# Design review: a minibinder for a PEP-CTERM protein

The target was the PEP-CTERM protein-sorting domain-containing protein from the Terrabacteria group, or possibly one domain of it.

Target sequence: MMRRMITSVMVASVLATGAFASWNVTVLNSSGVLNPPSTVVSVPTIVTTSPMPQVTFLTAAATPNPILVGDGTPFTNGTFSGAYSISPASSSAGMLTGFNFVIAGVVDGSAIITWQKKVVRNSDNAILYNDSGTFAGSGFGGTDGAFNVVIPVTLSAPADDVTVYENFLLFVLPTNPVSTAGLLLVEQDWVPEPASMIALSSGLVGLMALRRRKR

Starting binder: MFPKSEEAQSFVNAFHAYYGLKRLTRHNPGAKYEELESLIREAEESGASPELIRQMRKIVAAFRRRVAARQ

The predicted pose of the binder on its target:
Amino acid sequence: MMRRMITSVMVASVLATGAFASWNVTVLNSSGVLNPPSTVVSVPTIVTTSPMPQVTFLTAAATPNPILVGDGTPFTNGTFSGAYSISPASSSAGMLTGFNFVIAGVVDGSAIITWQKKVVRNSDNAILYNDSGTFAGSGFGGTDGAFNVVIPVTLSAPADDVTVYENFLLFVLPTNPVSTAGLLLVEQDWVPEPASMIALSSGLVGLMALRRRKR
Amino acid sequence: MFPKSEEAQSFVNAFHAYYGLKRLTRHNPGAKYEELESLIREAEESGASPELIRQMRKIVAAFRRRVAARQ
Repeated sequence: MMRRMITSVMVASVLATGAFASWNVTVLNSSGVLNPPSTVVSVPTIVTTSPMPQVTFLTAAATPNPILVGDGTPFTNGTFSGAYSISPASSSAGMLTGFNFVIAGVVDGSAIITWQKKVVRNSDNAILYNDSGTFAGSGFGGTDGAFNVVIPVTLSAPADDVTVYENFLLFVLPTNPVSTAGLLLVEQDWVPEPASMIALSSGLVGLMALRRRKR
Repeated sequence: MFPKSEEAQSFVNAFHAYYGLKRLTRHNPGAKYEELESLIREAEESGASPELIRQMRKIVAAFRRRVAARQ
């Protein structure tokens, strides 16, 4: 009874502290190239830093052209490249432990979108996340249509200073020019430390104390 | 886990309605006008820009002309 109440109060205190923590976010790259002809595009970003960082790349709003190939355009392949850093704005910022990785887009026909994301801890260049994936249309064995996925990510270790790199490749088969590969939005919603980490830490201290008494 | 921002999700929903409309009119010559108008309303409710809505209405108008020409 009392342990649950104490744990709940500590979790609420940590979440409230996290709500007032400040982070700095610097966007390092938000661009793409569509081909043919080679066309450089700029992708707008939305950044919020409180209570936790949220970085949104509006790939459908890219200029002069959206991050989209096929769909009756001359473009058959292209890229989106994003990068940003997060650092603490104050000594009380806490730690980064994970984020929700949001990818929304469309694939139709002979179309593929591939993604790759890497998170690097800046203090020692440790790679804390490195993964890739694919969205394929029916012409490449997948399912046509819109997708909007959320990939929960846990970093392999906590960090207070990171750089996030992400790269997307878009392709449609040139002989099927109505095929479509379009990237609508790419976003990372950084999350506060899970409440269970506080409970686990308290339990480990208790278990260590109990073991000492037995020995 | 925290949910995505409402603004970002509305942006995605608006563009999903737009691409859904393009797909239906490209691949289904029998698509019902009520269904096409429903996608435009979905985009409007998701906060789509006036330019996006204008493009959707152009697509429906072109579709109607193609259907009429078949008759």

All structures and outcomes here were predicted by computation, and none was confirmed in the laboratory.

## 1. p.Arg23Pro and p.Arg26Asn

Together, p.Arg23Pro and p.Arg26Asn in the binder's first helix weakened predicted binding, leaving the starting design as the running best. Neither design could be placed reliably on the target, so contacts offered no explanation. Proline tends to disrupt helices, but its effect could not be separated from that of the asparagine.

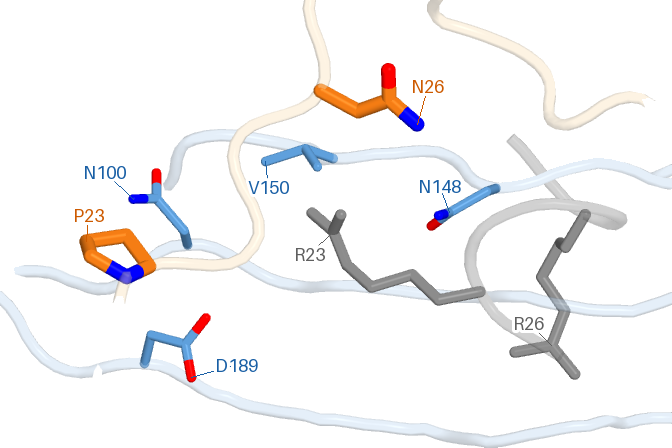
Edits p.Arg23Pro and p.Arg26Asn, with the old binder laid onto the new pose, old side chains gray, new ones orange, and target Asn100, Asn148, Val150 and Asp189 blue. Throughout, dashed lines are the polar contacts of just the one model drawn; the description keeps to bonds found in a majority of the models.

## 2. p.Tyr19Phe

Predicted binding was stronger with p.Tyr19Phe, and this candidate became the running best. The binder now took up a defined position, with Phe19 of its first helix resting against target Leu68, Val106, Thr180 and Leu184. This largely nonpolar patch probably suited a bare aromatic ring better than tyrosine, whose hydroxyl is costly to bury without a partner.

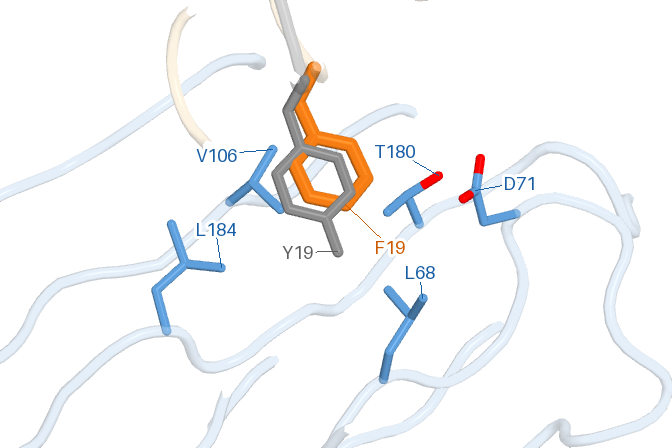
Edit p.Tyr19Phe beside target Leu68, Asp71, Val106, Thr180 and Leu184.

## 3. p.Lys4Tyr

In the binder's opening loop, p.Lys4Tyr was expected to hurt greatly and was dropped. Lys4 had only grazed target Gln54, yet with tyrosine the binder's placement became uncertain. So light a contact did not explain a loss this large.

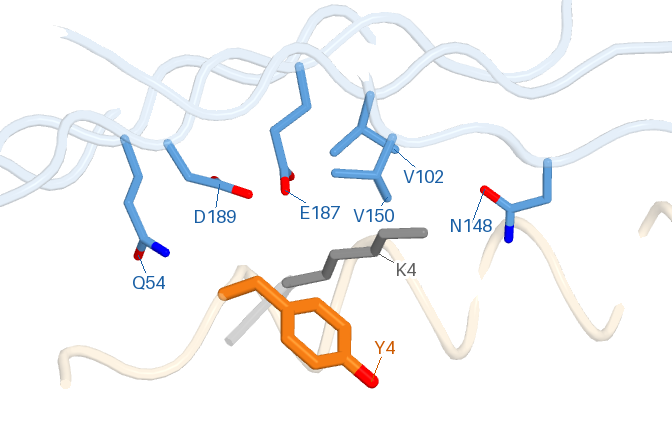
Edit p.Lys4Tyr with target Gln54, Val102, Glu187 and Asp189.

## 4. p.Phe19Ala

The edit p.Phe19Ala made predicted binding much weaker, so Phe19 stayed. Its ring had covered target Leu68, Val106, Thr180 and Leu184, whereas the alanine candidate gave no dependable complex. A methyl group was presumably too small to reach across that patch.

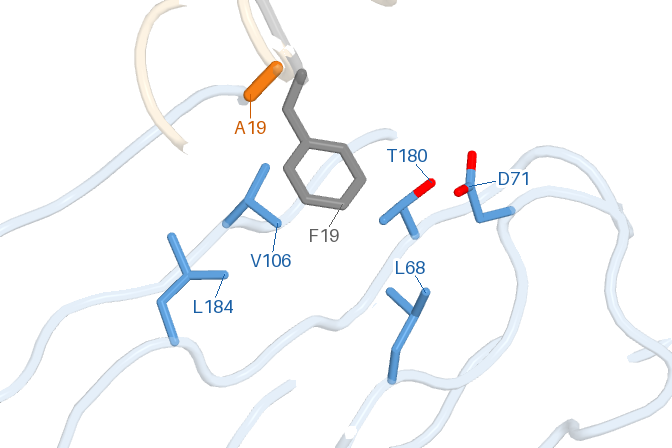
Edit p.Phe19Ala laid onto the earlier pose, with target Leu68, Val106, Thr180 and Leu184.

## 5. p.Phe19Leu

With p.Phe19Leu, predicted binding was again far weaker, and the running best stood. The binder lost its defined position over target Leu68, Val106, Thr180 and Leu184. Leucine is hydrophobic but shorter and branched, which suggested that the reach and flat face of the ring also mattered.

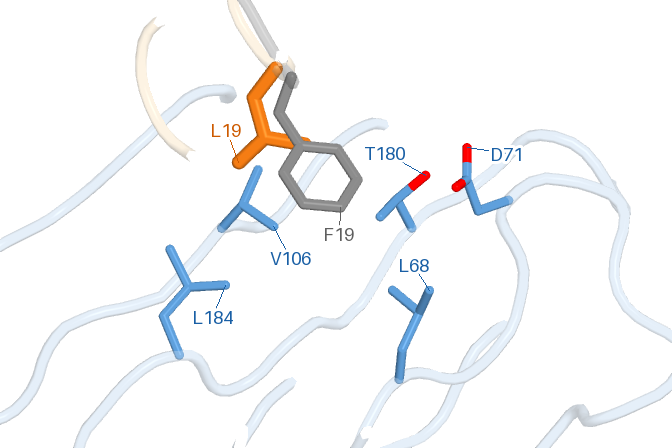
Edit p.Phe19Leu laid onto the earlier pose, with target Leu68, Val106, Thr180 and Leu184.

## 6. p.Met1Asn and p.Arg23Lys

Combining p.Met1Asn and p.Arg23Lys was expected to hurt badly, and neither was kept. The binder's terminal Met1 had made no consistent contact, while its helical Arg23 had formed salt bridges with target Asp108 and Asp144. The candidate could not be positioned reliably. Lysine keeps the charge but lacks arginine's broad hydrogen-bonding head, a possible cause that this pairing did not isolate.

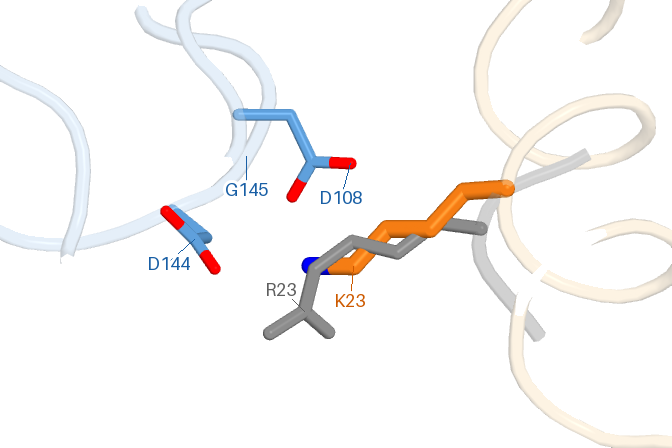
Edit p.Arg23Lys with target Asp108, Asp144 and Gly145.

## 7. p.Lys4Thr and p.Ala8Leu

The candidate carrying p.Lys4Thr and p.Ala8Leu had much weaker predicted binding and was set aside. Binder Lys4 had brushed target Gln54, and Ala8 in the first helix had lightly met target Thr56, Leu185 and Glu187. No clear binding arrangement remained. Leucine may have crowded the helix away, although the loop edit could also have been responsible.

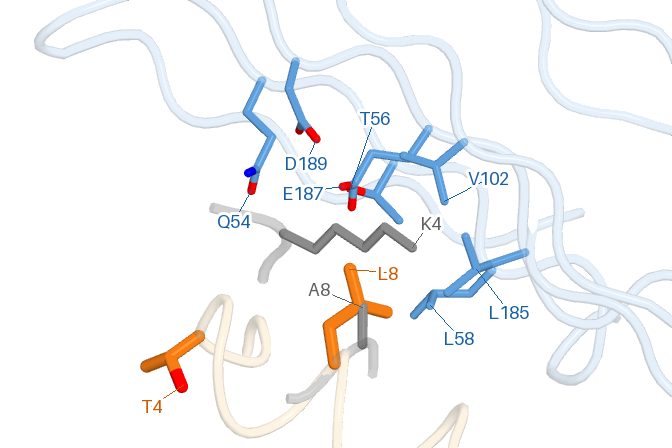
Edits p.Lys4Thr and p.Ala8Leu with target Gln54, Thr56, Leu185 and Glu187.

## 8. p.Phe2Ser and p.Pro3Arg

The loop edits p.Phe2Ser and p.Pro3Arg weakened predicted binding and were discarded. Binder Phe2 had lacked a regular partner, and Pro3 had only skimmed target Gln54. Afterwards the binder's position was unresolved, which these sparse contacts did not explain.

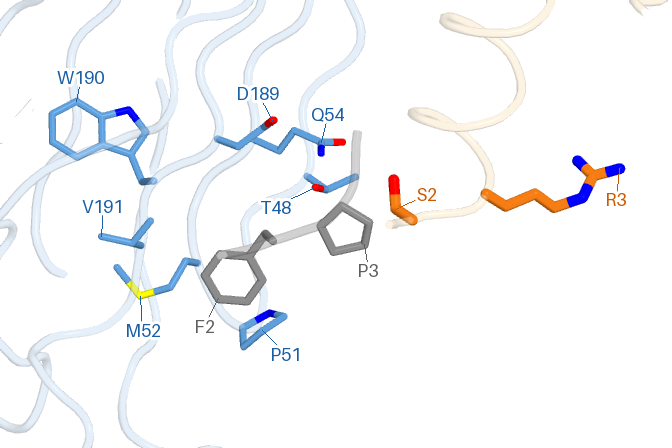
Edits p.Phe2Ser and p.Pro3Arg laid onto the earlier pose, with target Pro51, Met52, Gln54 and Val191.

## 9. p.Phe11Glu

Predicted binding became much stronger with p.Phe11Glu, which joined Phe19 in the running best. In the first helix, Phe11 had lain against target Leu58, Ala60 and Ala61, whereas Glu11 only just reached Ala61. Elsewhere, the backbone of binder Ser5 gained a hydrogen bond to target Glu187, and binder Ala8 settled against target Leu185. Removing the bulky ring may have let the start of the helix seat better.

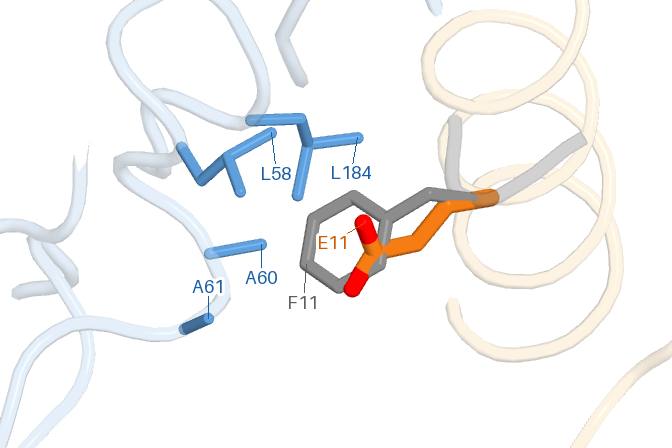
Edit p.Phe11Glu beside target Leu58, Ala60, Ala61 and Leu184.

## 10. p.Val12Ile and p.His16Phe

The helix edits p.Val12Ile and p.His16Phe were expected to hurt severely and went no further. Binder Val12 had nestled against target Ala104 and Leu185. Binder His16 had rested on target Ala146 and hydrogen-bonded to the backbone of Gly105 and Phe147. The candidate had no trustworthy placement. Phenylalanine cannot make those bonds and isoleucine needs more room, so either edit could have contributed.

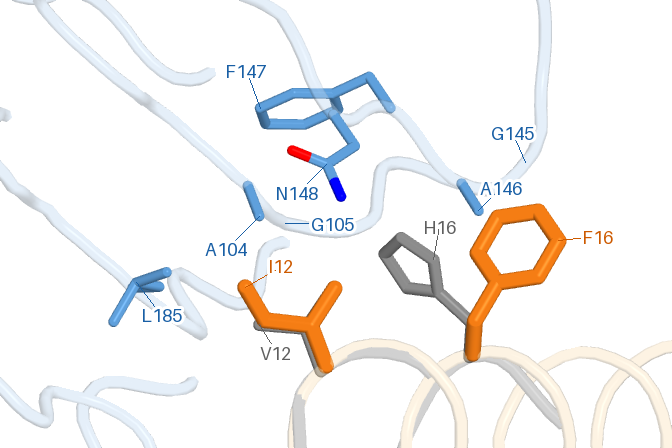
Edits p.Val12Ile and p.His16Phe laid onto the earlier pose, with target Ala104, Gly105, Phe147 and Leu185.

## 11. p.Phe19Tyr

Restoring tyrosine through p.Phe19Tyr left predicted binding far weaker, and Phe19 was retained. Phenylalanine had contacted target Leu68, Val106 and Thr180, but tyrosine held only Val106. A salt bridge gained between binder Arg23 and target Asp108 did not compensate. As in candidate 2, the hydroxyl appeared to suit this patch poorly.

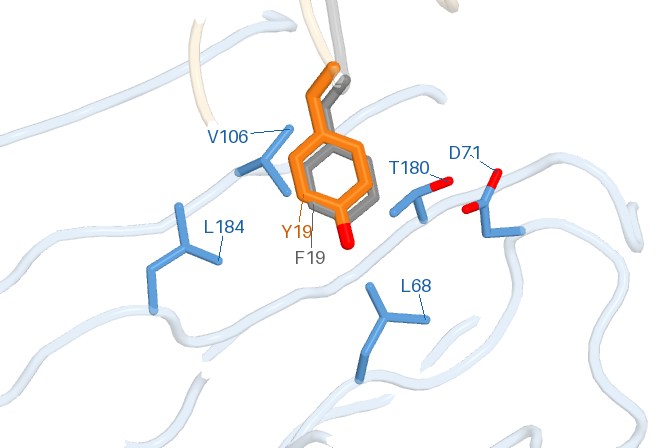
Edit p.Phe19Tyr with target Leu68, Asp71, Val106 and Thr180.

## 12. p.Phe2His and p.Lys22Leu

Pairing p.Phe2His with p.Lys22Leu sharply weakened predicted binding, so the running best was unchanged. Binder Phe2 had by now been lying against target Pro51, Met52, Val191 and Pro192, while histidine met Asp189 instead. In the helix, Leu22 scarcely reached target Asp71, with which Lys22 had formed a salt bridge. Binder His16 also lost its bond to target Phe147, though binder Arg23 gained a bridge to Asp108. Lost charge pairing and altered loop packing were both plausible causes.

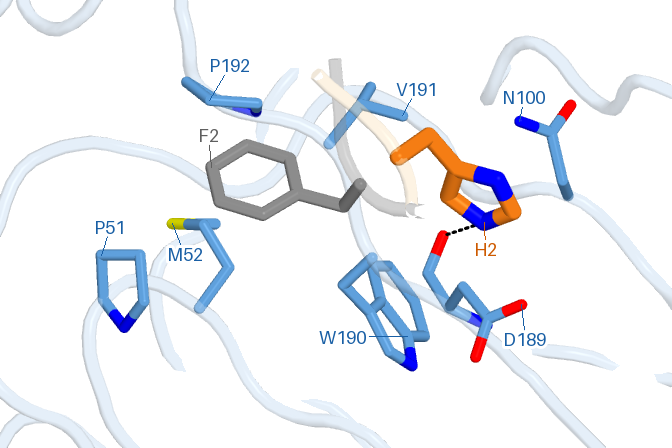
Edit p.Phe2His with target Pro51, Met52, Asp189, Val191 and Pro192.

## 13. p.Arg26Glu

The charge reversal p.Arg26Glu was expected to hurt greatly and was rejected. From the first helix, Arg26 had formed a salt bridge with target Asp71 and a hydrogen bond to the Val178 backbone. Glutamate made neither and sat near target Asp108, where the like charges probably repelled. Binder Phe19 also slipped off target Thr180, and new contacts from binder Arg23 to target Asp108 and Asp144 did not offset the losses.

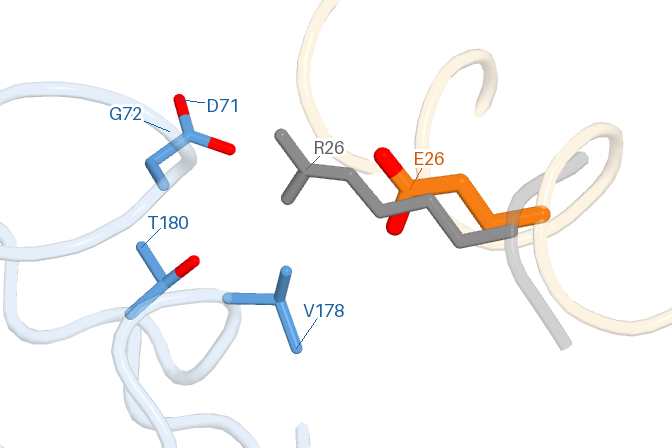
Edit p.Arg26Glu with target Asp71, Gly72, Val178 and Thr180.

## 14. p.Phe2Pro and p.His27Arg

With p.Phe2Pro and p.His27Arg, predicted binding was stronger, and both entered the running best. In the loop, Pro2 kept target Val191 and exchanged Pro51, Met52 and Pro192 for Asp189. In the helix, a hydrogen bond from His27 to target Asp108 gave way to salt bridges from Arg27 to Asp108 and Asp144, while binder Arg26 lost its bond to target Val178. A long, positive side chain plausibly suited that acidic pair, but neither edit was tested alone.

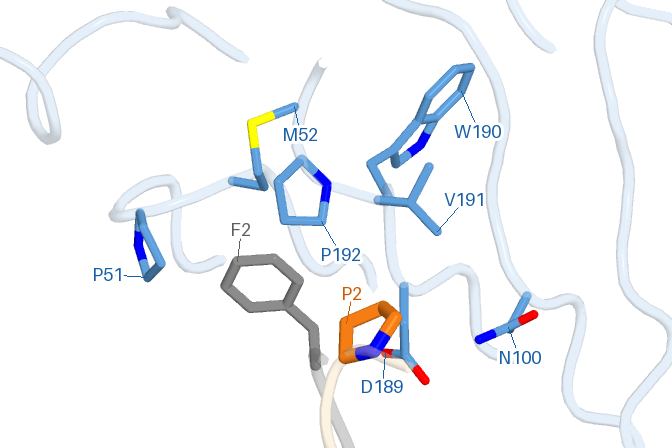
Edit p.Phe2Pro with target Pro51, Met52, Asp189, Val191 and Pro192.

## 15. p.Gln9Met

Much weaker predicted binding followed p.Gln9Met, so the first helix kept Gln9. Its amide had hydrogen-bonded to target Asn148, whereas methionine only brushed Asn148 and Leu185. Binder Ala8 came away from target Leu185 as binder Val12 picked up Leu184. The polar bond probably helped hold this stretch of helix in place.

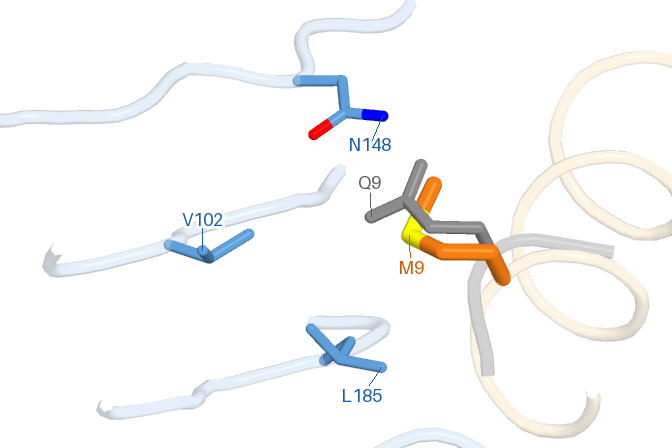
Edit p.Gln9Met beside target Val102, Asn148 and Leu185.

## 16. p.Phe19Asn

The edit p.Phe19Asn was expected to hurt badly and was not adopted. Packing against target Leu68, Val106 and Thr180 dwindled to glancing contact with Asp71 and Val106. Binder His16 lost its bond to target Phe147, although binder Val12 gained Leu184. A short polar amide seemed a poor match for this nonpolar surface.

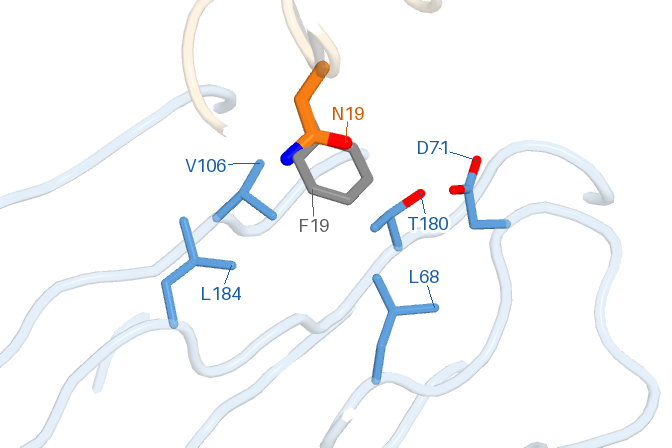
Edit p.Phe19Asn with target Leu68, Asp71, Val106 and Thr180.

## 17. p.Pro3Val and p.Glu7Asp

Predicted binding was weaker with p.Pro3Val and p.Glu7Asp, and neither was carried forward. The backbone of binder Pro3 had hydrogen-bonded to target Gln54, but the binder shifted and Val3 lay against target Ile46. Binder Pro2 left target Asp189 and Val191, and binder Lys4 left Val102, while binder Val12 gained Leu184. Helix position 7 had no lasting contact in either form, so a less rigid loop seemed the likelier cause, though this was not isolated.

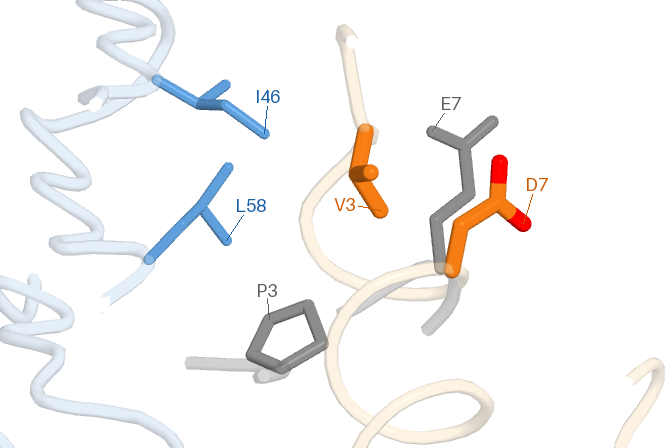
Edits p.Pro3Val and p.Glu7Asp, with the old binder laid onto the new pose and target Ile46 and Leu58 drawn.

## 18. p.Phe19Leu

Applied to the updated running best, p.Phe19Leu once more made predicted binding far weaker and was dropped. This time the complex stayed defined, with leucine reaching target Leu68 and Val106 but missing Thr180. Binder His16 lost its bond to the target's Phe147 backbone. Added packing, from binder Val12 and His16 to target Leu184 and from binder Phe15 to target Pro66, apparently could not replace the fit of the ring.

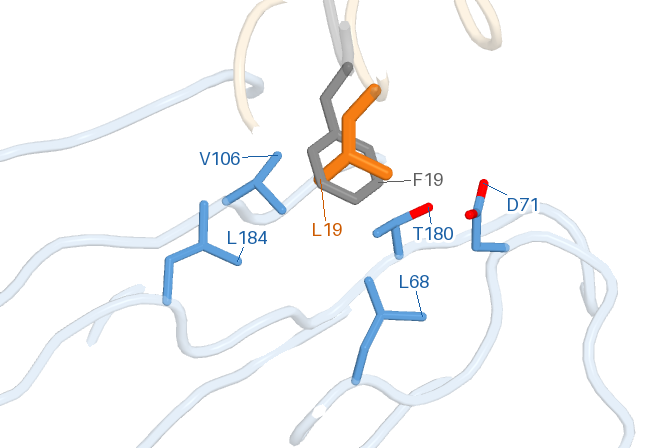
Edit p.Phe19Leu with target Leu68, Val106, Thr180 and Leu184.

## What the predictions favored

Candidate 14 was the best overall, with predicted binding much stronger than at the start and a confidently modelled interface. It carried p.Phe2Pro, p.Phe11Glu, p.Tyr19Phe and p.His27Arg.

Final binder: MPPKSEEAQSEVNAFHAYFGLKRLTRRNPGAKYEELESLIREAEESGASPELIRQMRKIVAAFRRRVAARQ

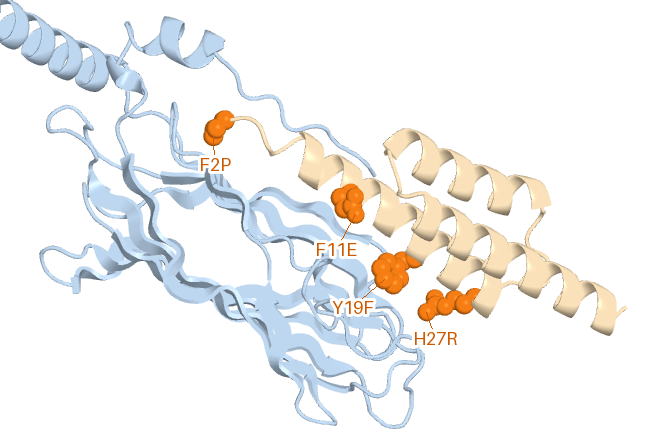
The whole final complex, with the target pale blue, the binder pale orange and side chains that differ from the start as orange spheres.

The predictions favored a helix presenting a nonpolar face to the target's strands and nearby loops. The clearest preference was for binder Phe19 against target Leu68, Val106 and Thr180, where tyrosine, leucine, alanine and asparagine were all expected to hurt. Along the same face, small Ala8 met target Leu185, Val12 met target Ala104 and Leu185, and the unvaried Phe15 met target Ala60 and Leu184. At binder position 11, glutamate was much preferred to phenylalanine despite making less contact.

Around this core, the predictions favored matched polar groups: binder Gln9 for target Asn148, and binder His16 for the backbone of target Gly105 and Phe147. Positive side chains suited the acidic end of the site, with binder Lys22 and Arg26 at target Asp71, and binder Arg27 at target Asp108 and Asp144. At the other end, the binder's loop rested on target Asn100, Val102, Val150, Asp189 and Val191, with backbone bonds from its Pro3 and Ser5 to target Gln54 and Glu187, respectively.

Single edits argued against replacing binder Phe19, and against tyrosine at position 4, methionine at 9 or a negative charge at 26. Paired edits gave less certain warnings against enlarging Ala8 or Val12 and against giving up Pro3, His16 or Lys22.